# Fitting an antibody Fv to an SCP2 domain

The target, an SCP2 domain-containing protein from Bacillales, presents a helical surface on which charged side chains surround small nonpolar patches. A binder has to cover those patches while offering partners to any charges it shields from water.

Target sequence: MGNPLNALSLDEIWAKIGQELEAKPEPIQDEHIRYEFIIDEKGEVTRWQLLLDKGRAEIFPGIAGEPACTLELSGKHFRKLLTGDLNSMAAFMTGKLKVFGNVGFALKLENLLKEYQFTG

Starting Fv: VH: QVQLQQSGAELVKPGASVKLSCTPSGFKSTYYIIQWVKQRPEQGLEWIGRIFLKFGISKYDPKFQGKATITADTSSNTAYLQLSSLTSEDTAVYYCASSSPSIDNFNAMSYWGQGTTVTVSS VL: DIEMTQSPSSLGVSVGEKVTMSCKSSQNILDDDDDELLRAWYQQKPGQSPKLLIYWASNRYSGVPDRFTGTGSGTDFTLTISSVKAEDLAVYYCQQNYNGVFTFGAGTKLELK

The two are predicted to dock like this:
């Protein structure tokens, strides 16, 4: 069975992210940070923001505030990031994952995502 | 426990517009999708489109572009399907359906409303 | 446009028979090797809303009897009822979801011989 995120649109994936963060707030209890994602989905570029604030998560399509960290990647690589199948260091070194702002926050985000199962 | 309550039957004239509603209840998550499906008498199911209520983002089957407008009102937690320039081809039962949060990673329509019958007659 | 070809359009059966119906997606959705196609089956009895039977091609939805089996991958998938009961007489629809766009098959009507 393939990766179910490949069959989902970005907004469906973001809804899944929101649902998982709502269901399991413990990994984000100590967070106070806004991430931005610039995602190139087969030529269509969209922005999404994720606000993590002490156990609460809020997702914004578009720009809603000043992010501490912006990640720019393709929709394909975004899906791999969520499933843990993206070699983030290799993607960063080859420019497939661009990070603006504090790179340490991007690493923290990657570790945070490992606490969730977005495919199941 | 999850329910999708749809608005009542409509009898409308050709050329008019109609706005149907769908009000979900009993969902545990605030992140869910409302989808609209058309079924003409004695015929199959046709997907019209869908909306994420929280995001206000909608998508349509290309053949319904210009015919259907899907919107939401977050204050009333209600999705709407507006059909414009009605013809006899629009006479159908219109269902709303939702992808369940408990299985939404597969995006299947787990919950269905009771349907709203729209009859277009002169 | 993504099309679903569902066959047969109707199928006469006796109670206790094994039945199989199938769906095939158009080739347009196979242009990207990394894409996945979510497949579902729905049952609709006269005067009722459709009900979900199978999702992700082979997973039974909660409460669906084990006589219903979905199989297949890629562009082709089937629904099998191992031993038909009277309550299974209905129209069955396949459905796929690709990138948020849903497509239904035309339906297979299961009726008594």

Binder residues are marked HC (heavy chain) or LC (light chain), and unmarked residues belong to the target. Numbering runs sequentially along each chain and follows no antibody scheme. All structures and binding outcomes here are computed, with nothing measured experimentally. Each candidate is made from the best design so far, called the parent, and compared with it.

## The central helix and the CDR-L1 edge

In the starting model, HC Tyr31 lies along the target helix from Ala15 to Glu22, and HC Arg50 meets its acidic end at Asp11 and Glu12. HC Phe55 and HC Ile57 cover the neighbouring strands, while LC Leu38 rests on Ala7.

Candidate 1 has valine in place of LC Leu38, in CDR-L1. Relative to the parent, this leaves the predicted association essentially unaltered. The shorter valine only grazes Ala7, while HC Pro101 gains contact with Lys16 and HC Tyr31 loses its packing against Gln19. A snug fit on Ala7 seems dispensable here, but there is no gain, so leucine stays.

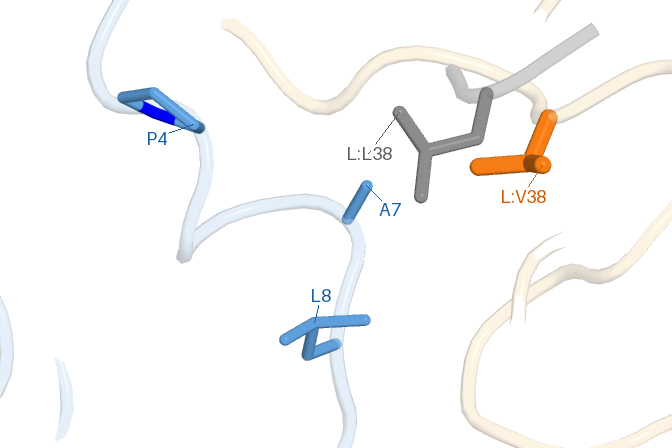
Valine in place of LC Leu38 near target Pro4, Ala7 and Leu8, with the old side chain gray, the new one orange and target residues blue. The close-ups each come from a single predicted structure, whose polar contacts are dashed; the text follows the consensus of the predictions, so the two can differ.

Candidate 2 has asparagine in place of HC Tyr31, serine in place of HC Asn105 and histidine in place of LC Trp56. It is a far weaker predicted hit than the parent and cannot be placed reliably on the target. In the parent, HC Tyr31 covers Ala15, Gly18, Gln19, Glu22 and Ile59, whereas the other two residues make little contact. Loss of the tyrosine ring is the likeliest cause, although it is not isolated.

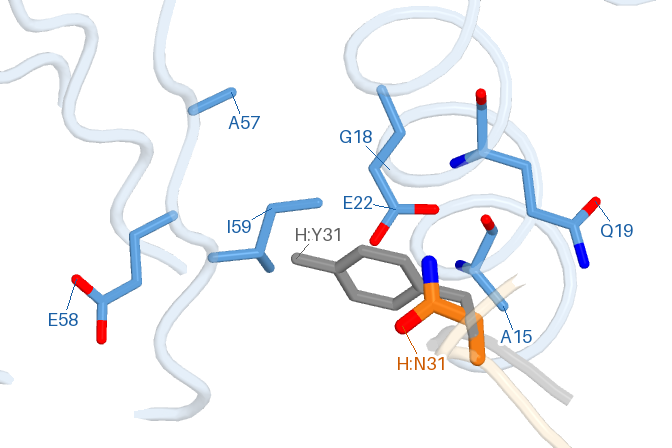
Asparagine in place of HC Tyr31, overlaid on the parent's pose, with target Ala15, Gly18, Gln19, Glu22 and Ile59.

Candidate 3 puts tyrosine in place of HC Phe52, isoleucine in place of HC Phe106 and aspartate in place of HC Asn107. My expectation from the modelling is that binding weakens greatly, and no dependable bound arrangement emerges. HC Phe52 sits against Asp11, Glu12 and Ala15 in the parent, while the two CDR-H3 residues hardly engage. An added hydroxyl might crowd the helix, or the new carboxylate might be repelled by its acids.

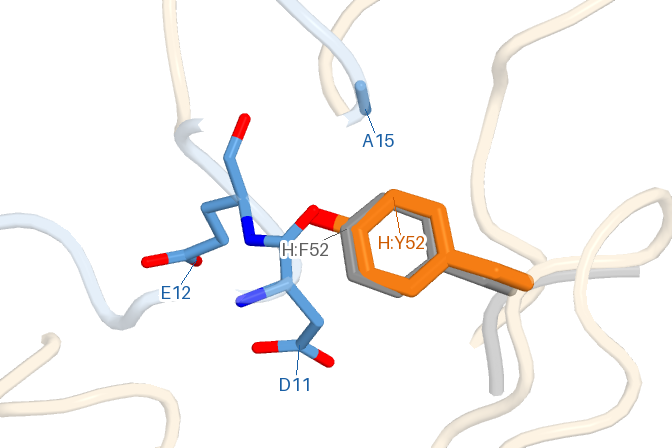
Tyrosine in place of HC Phe52, with target Asp11, Glu12 and Ala15.

Candidate 4 has valines in place of HC Ser29 and HC Thr30, and tyrosine in place of HC Arg50. In predicted binding, the advantage goes to the parent by a wide margin, and the candidate's position on the target is uncertain. Valine lacks the hydroxyls with which serine and threonine can hydrogen-bond to Glu22. Neutral tyrosine cannot reproduce the arginine's salt bridges to Asp11 and Glu12. Either loss could be responsible.

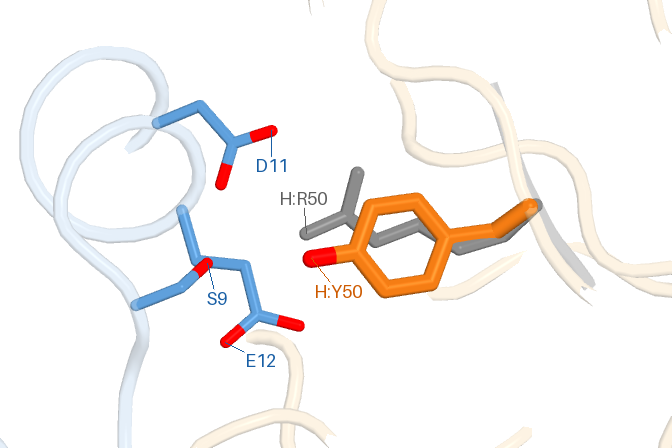
Tyrosine in place of HC Arg50, overlaid on the parent's pose, with target Ser9, Asp11 and Glu12.

## The loops around the target's N-terminal region

Candidate 5 carries glutamines in place of HC Asp104 and LC Leu38, and valine in place of LC Tyr98. Relative to the parent, these weaken the predicted association. HC Gln104 gains a backbone hydrogen bond with Lys16, LC Gln38 keeps the packing on Ala7 and bonds to its backbone, and LC Asp34 bonds to Asn6. Neither residue at LC position 98 holds a steady contact. HC Tyr31 loses packing on Gln19, but that also happens in candidate 1, so the contacts do not explain the decline. The starting Fv remains the parent.

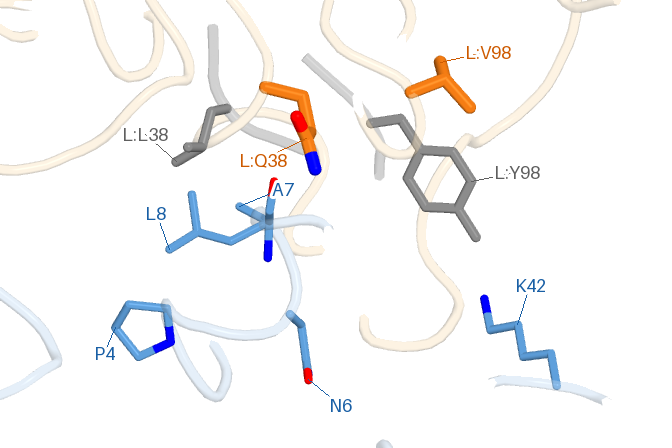
Glutamine in place of LC Leu38 and valine in place of LC Tyr98, with target Pro4, Asn6, Ala7, Leu8 and Lys42.

Candidate 6 has phenylalanine in place of HC Ile33, tyrosine in place of LC Asp31 and isoleucine in place of LC Leu38. It is a stronger predicted hit than the parent. Where HC Ile33 only brushes Glu12, the phenyl ring spreads over Asp11, Glu12 and Ala15, although HC Phe52 and HC Phe55 give up some helix contact. LC Tyr31 reaches Asn6, Lys42, Lys76 and Arg79, none of which the aspartate steadily touches. LC Ile38 still covers Ala7, and LC Asp33 gains a salt bridge to Lys76. Broader aromatic packing is a plausible reason, but neither ring is tested alone. All three substitutions pass into the new parent.

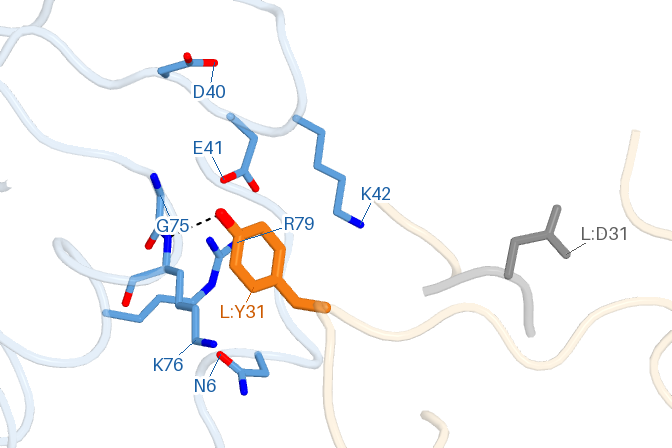
Tyrosine in place of LC Asp31, with the old binder overlaid on the new pose, near target Asn6, Lys42, Lys76 and Arg79.

Candidate 7 puts phenylalanine in place of HC Pro101 and leucines in place of HC Phe106 and LC Ile38. My reading of the prediction is that binding stays about the same. The new ring only skims Lys16 and Gln19, whereas proline packs against Gln19. HC Phe106 lies on Glu12, Ala15 and Lys16 in this parent, and its replacement meets Leu8 and Lys16. HC Ile103 picks up Leu8, Thr119 and Gly120, while the LC Asp33 salt bridge disappears. Gains and losses may cancel, and the parent is kept.

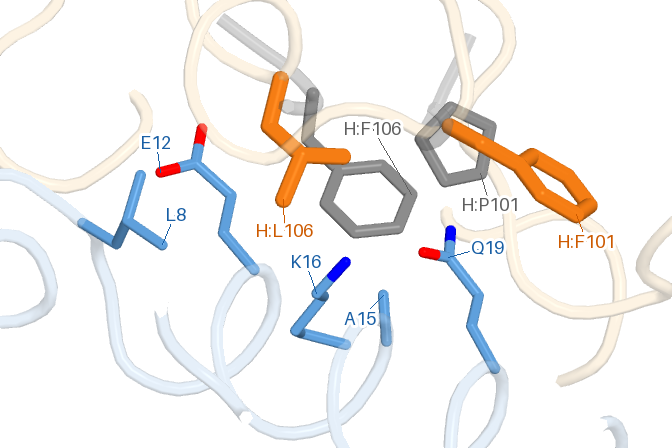
Leucine in place of HC Phe106 and phenylalanine in place of HC Pro101, with target Leu8, Glu12, Ala15, Lys16 and Gln19.

Candidate 8 has histidine in place of LC Tyr31, aspartate in place of LC Asn99 and tyrosine in place of LC Phe102. Against the parent, the computed binding advantage goes to the candidate. In CDR-L3, the asparagine scarcely reaches Ser9, but aspartate settles against it and forms a backbone-to-backbone hydrogen bond with Ala7, despite the like charge of nearby Glu41. LC Trp56 gains packing on Pro4, and LC position 102 still just grazes Glu12. The histidine holds none of the tyrosine's contacts and the LC Asp33 salt bridge is lost, so those interactions appear replaceable. Closer seating on the target's N-terminal segment may explain the gain, with no single substitution isolated. This candidate becomes the parent.

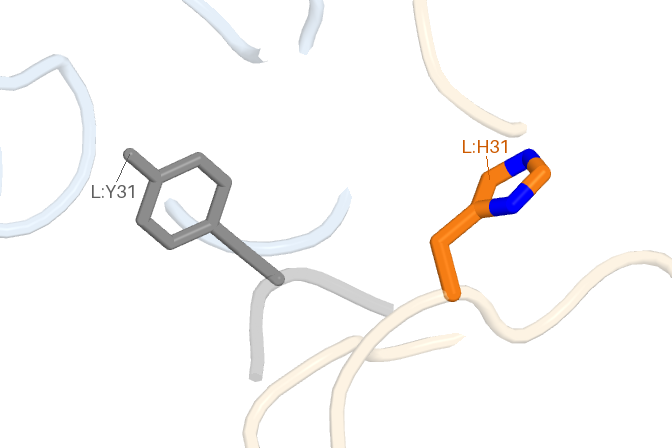
Histidine in place of LC Tyr31, with the old binder overlaid on the new pose and no target residue near enough to draw.

## CDR-H1 and CDR-H2 across the helix and strands

Candidate 9 has proline in place of HC Ile57, in CDR-H2. Relative to the parent, it greatly weakens the modelled association. Isoleucine leans on Pro61, while the proline finds no lasting contact, and the bond between LC Asp99 and Ala7 is also lost. A new salt bridge from HC Lys59 to Asp11 and packing of HC Ile103 on Leu8 and Lys16 do not compensate. Besides removing nonpolar contact, proline may distort the loop by restricting its backbone.

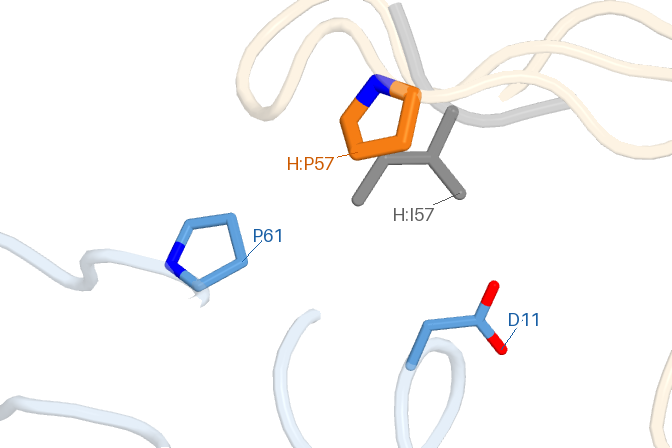
Proline in place of HC Ile57, with target Asp11 and Pro61.

Candidate 10 carries asparagine in place of HC Tyr31, arginine in place of HC Phe52 and tyrosine in place of LC Asp99. It is a much weaker predicted hit than the parent, with no trustworthy binding geometry. Two rings that cover Ala15 give way to polar side chains, and a bulky ring arrives where aspartate fits against Ala7 and Ser9. Any of these could contribute.

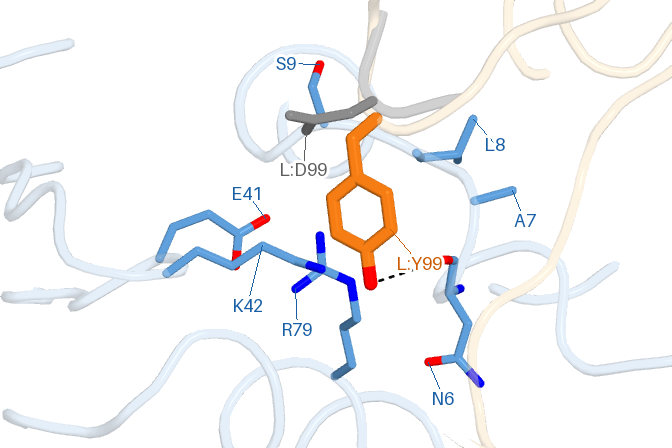
Tyrosine in place of LC Asp99, with target residues including Ala7, Ser9, Glu41 and Lys42.

Candidate 11 puts glutamates in place of HC Tyr31 and LC Asp99, and isoleucine in place of HC Asn107. I expect from the calculation that binding is far weaker, and the complex is again poorly defined. HC Asn107 only brushes Leu8 in the parent, so suspicion falls on the glutamates. One swaps a packing ring for a negative charge near Glu22, and the other lengthens an acid already close to Glu41.

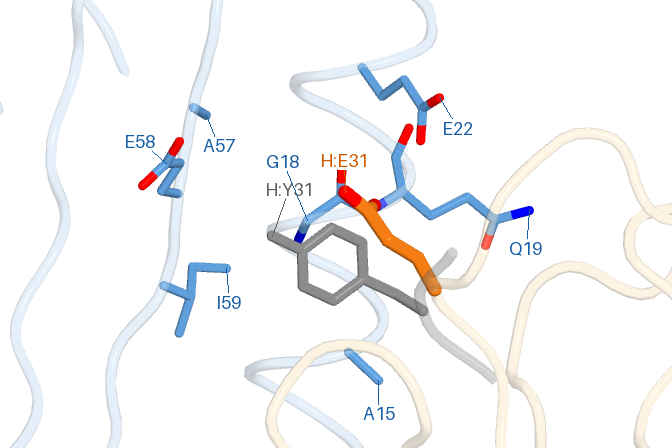
Glutamate in place of HC Tyr31, with target Ala15, Gly18, Gln19, Glu22, Glu58 and Ile59.

Candidate 12 has tyrosine in place of HC Ile57, threonine in place of HC Asn105 and tryptophan in place of LC Ile38. The predicted binding advantage lies with the parent. The tyrosine meets Asp11 instead of Pro61, and HC Phe33 loses its hold on Asp11, Glu12 and Ala15. The tryptophan keeps the Ala7 contact, and HC position 105 stays unengaged. The lost packing may outweigh what HC Phe52 gains on Glu12 and HC Ile103 gains on Leu8 and Lys16.

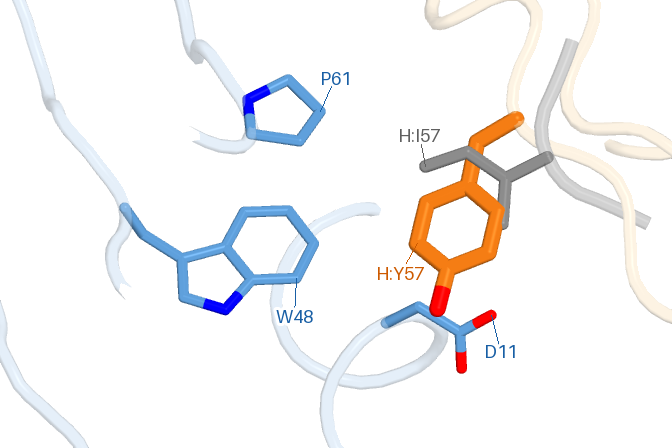
Tyrosine in place of HC Ile57, with target Asp11, Trp48 and Pro61.

Candidate 13 has histidine in place of HC Tyr31. Relative to the parent, this sharply weakens the predicted association. Histidine keeps the contacts with Ala15 and Gly18 and the backbone hydrogen bond to Gln19, and it even hydrogen-bonds to Glu22. However, it no longer packs against Glu22 or Ile59, and HC Phe52 and HC Phe106 lose contact with Asp11 and Leu8, respectively. The larger ring probably matters because it spans from helix to strand, which also fits the poor results for candidates with asparagine or glutamate here.

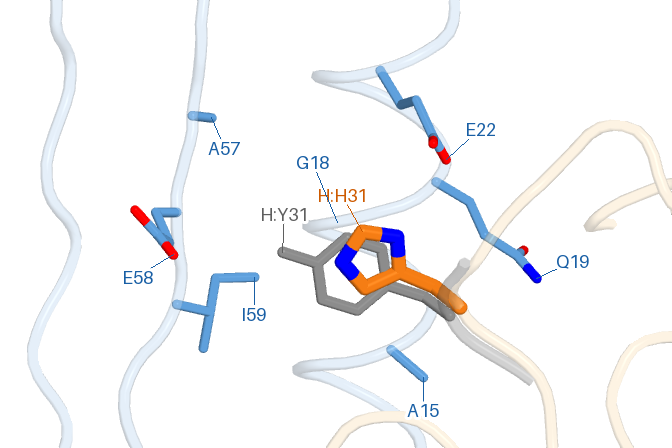
Histidine in place of HC Tyr31, with target Ala15, Gly18, Gln19, Glu22 and Ile59.

Candidate 14, with lysine in place of HC Arg50, is a far weaker predicted hit than the parent. Arginine hydrogen-bonds to Ser9, forms salt bridges with Asp11 and Glu12, and lies against Glu12. Lysine keeps only the Glu12 salt bridge. Since the charge is the same, the broad guanidinium group, which donates hydrogen bonds in several directions, seems to be what suits this site. Candidate 8 remains the parent.

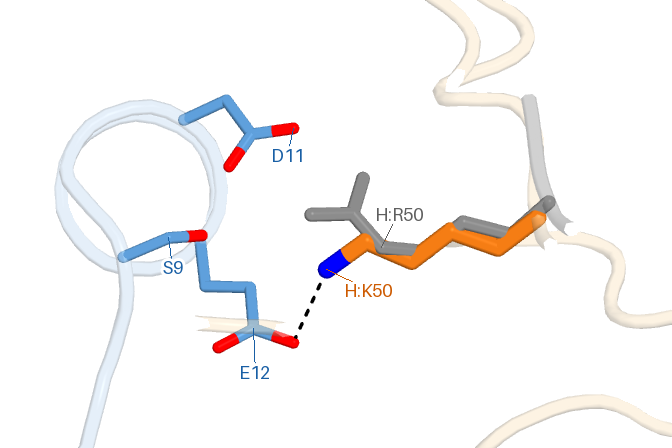
Lysine in place of HC Arg50, with target Ser9, Asp11 and Glu12.

## The rim of the interface

Candidate 15 puts prolines in place of HC Phe55 and LC Asp35, and glutamate in place of LC Asp34. My guess from the prediction is that binding is roughly unchanged. HC Pro55 keeps the contact with Pro61 but lets go of Ile59. Both LC positions lose touch with Asn6, and LC Asp99 loses its bond to Ala7. In possible compensation, HC Tyr31 bonds to the backbone of Ala57, HC Phe52 meets Trp14 and HC Ser29 meets Gln19. The substitutions are not carried forward.

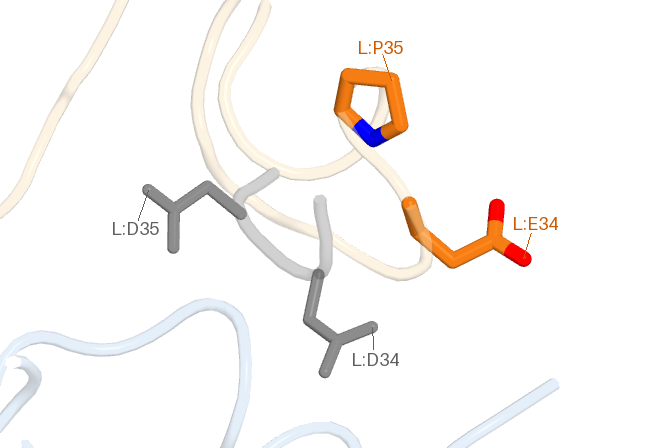
Glutamate in place of LC Asp34 and proline in place of LC Asp35, with the old binder overlaid on the new pose and no target residue within drawing range.

Candidate 16 has glutamate in place of HC Asp104, in CDR-H3. Against the parent, the predicted binding advantage goes to the candidate. Neither acid touches the target steadily. Elsewhere, HC Ile57 gains contact with Asp11, HC Pro101 takes over Leu8 from HC Phe106, and LC Asp32 forms a salt bridge with Lys76. The effect is presumably indirect, and the contacts do not reveal how an extra methylene produces it. The substitution is kept.

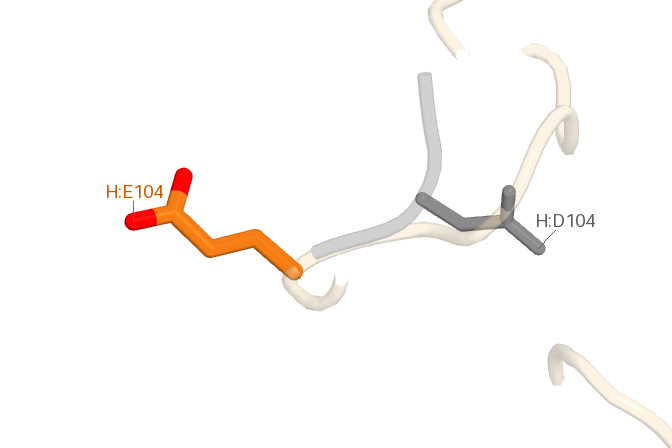
Glutamate in place of HC Asp104, with the old binder overlaid on the new pose and no target residue near enough to draw.

## The whole interface

Candidate 16 is the best design overall, with a confidently modelled interface and much better predicted binding than the start. It differs from the starting Fv by HC Phe33, HC Glu104, LC His31, LC Ile38, LC Asp99 and LC Tyr102.

Final Fv: VH: QVQLQQSGAELVKPGASVKLSCTPSGFKSTYYFIQWVKQRPEQGLEWIGRIFLKFGISKYDPKFQGKATITADTSSNTAYLQLSSLTSEDTAVYYCASSSPSIENFNAMSYWGQGTTVTVSS VL: DIEMTQSPSSLGVSVGEKVTMSCKSSQNILHDDDDELIRAWYQQKPGQSPKLLIYWASNRYSGVPDRFTGTGSGTDFTLTISSVKAEDLAVYYCQQNYDGVYTFGAGTKLELK

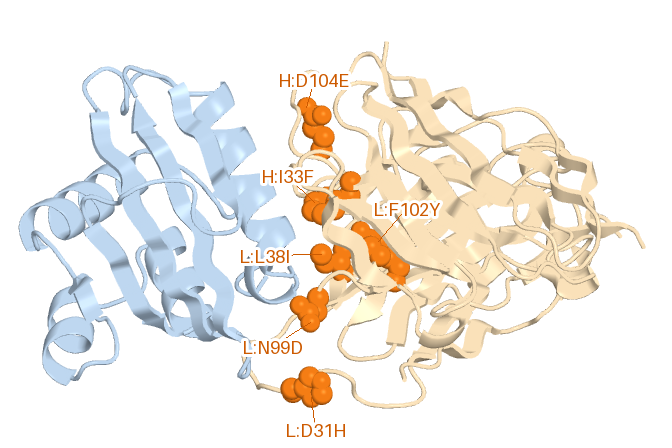
The final complex, with the target pale blue, the binder pale orange and side chains that differ from the start shown as orange spheres.

The predictions favor a heavy-chain core of three residues, each supported by a single substitution. HC position 31 needs a ring with tyrosine's reach, from Ala15 and Gly18 across to Ile59. HC position 50 needs arginine to engage Ser9, Asp11 and Glu12 together. HC position 57 does best, among the residues tried, with a nonpolar isoleucine against Pro61. Glutamate at HC position 104 is also favored on its own, although it has no steady contact.

Evidence from combined substitutions is less certain. It points to phenylalanines at HC positions 33 and 52 over Ala15, a small hydroxyl side chain in CDR-H1 near Glu22, and LC Asp99 against Ala7 and Ser9. The final model also pairs CDR-L1 acids with Lys76. LC position 38 accepts several aliphatic side chains, and HC position 55 tolerates proline in the one combination tried.

The predictions argue against smaller polar or acidic residues at HC position 31, lysine at HC position 50 and proline at HC position 57. On this surface, an added hydrogen bond or salt bridge is not expected to make up for lost packing in the core.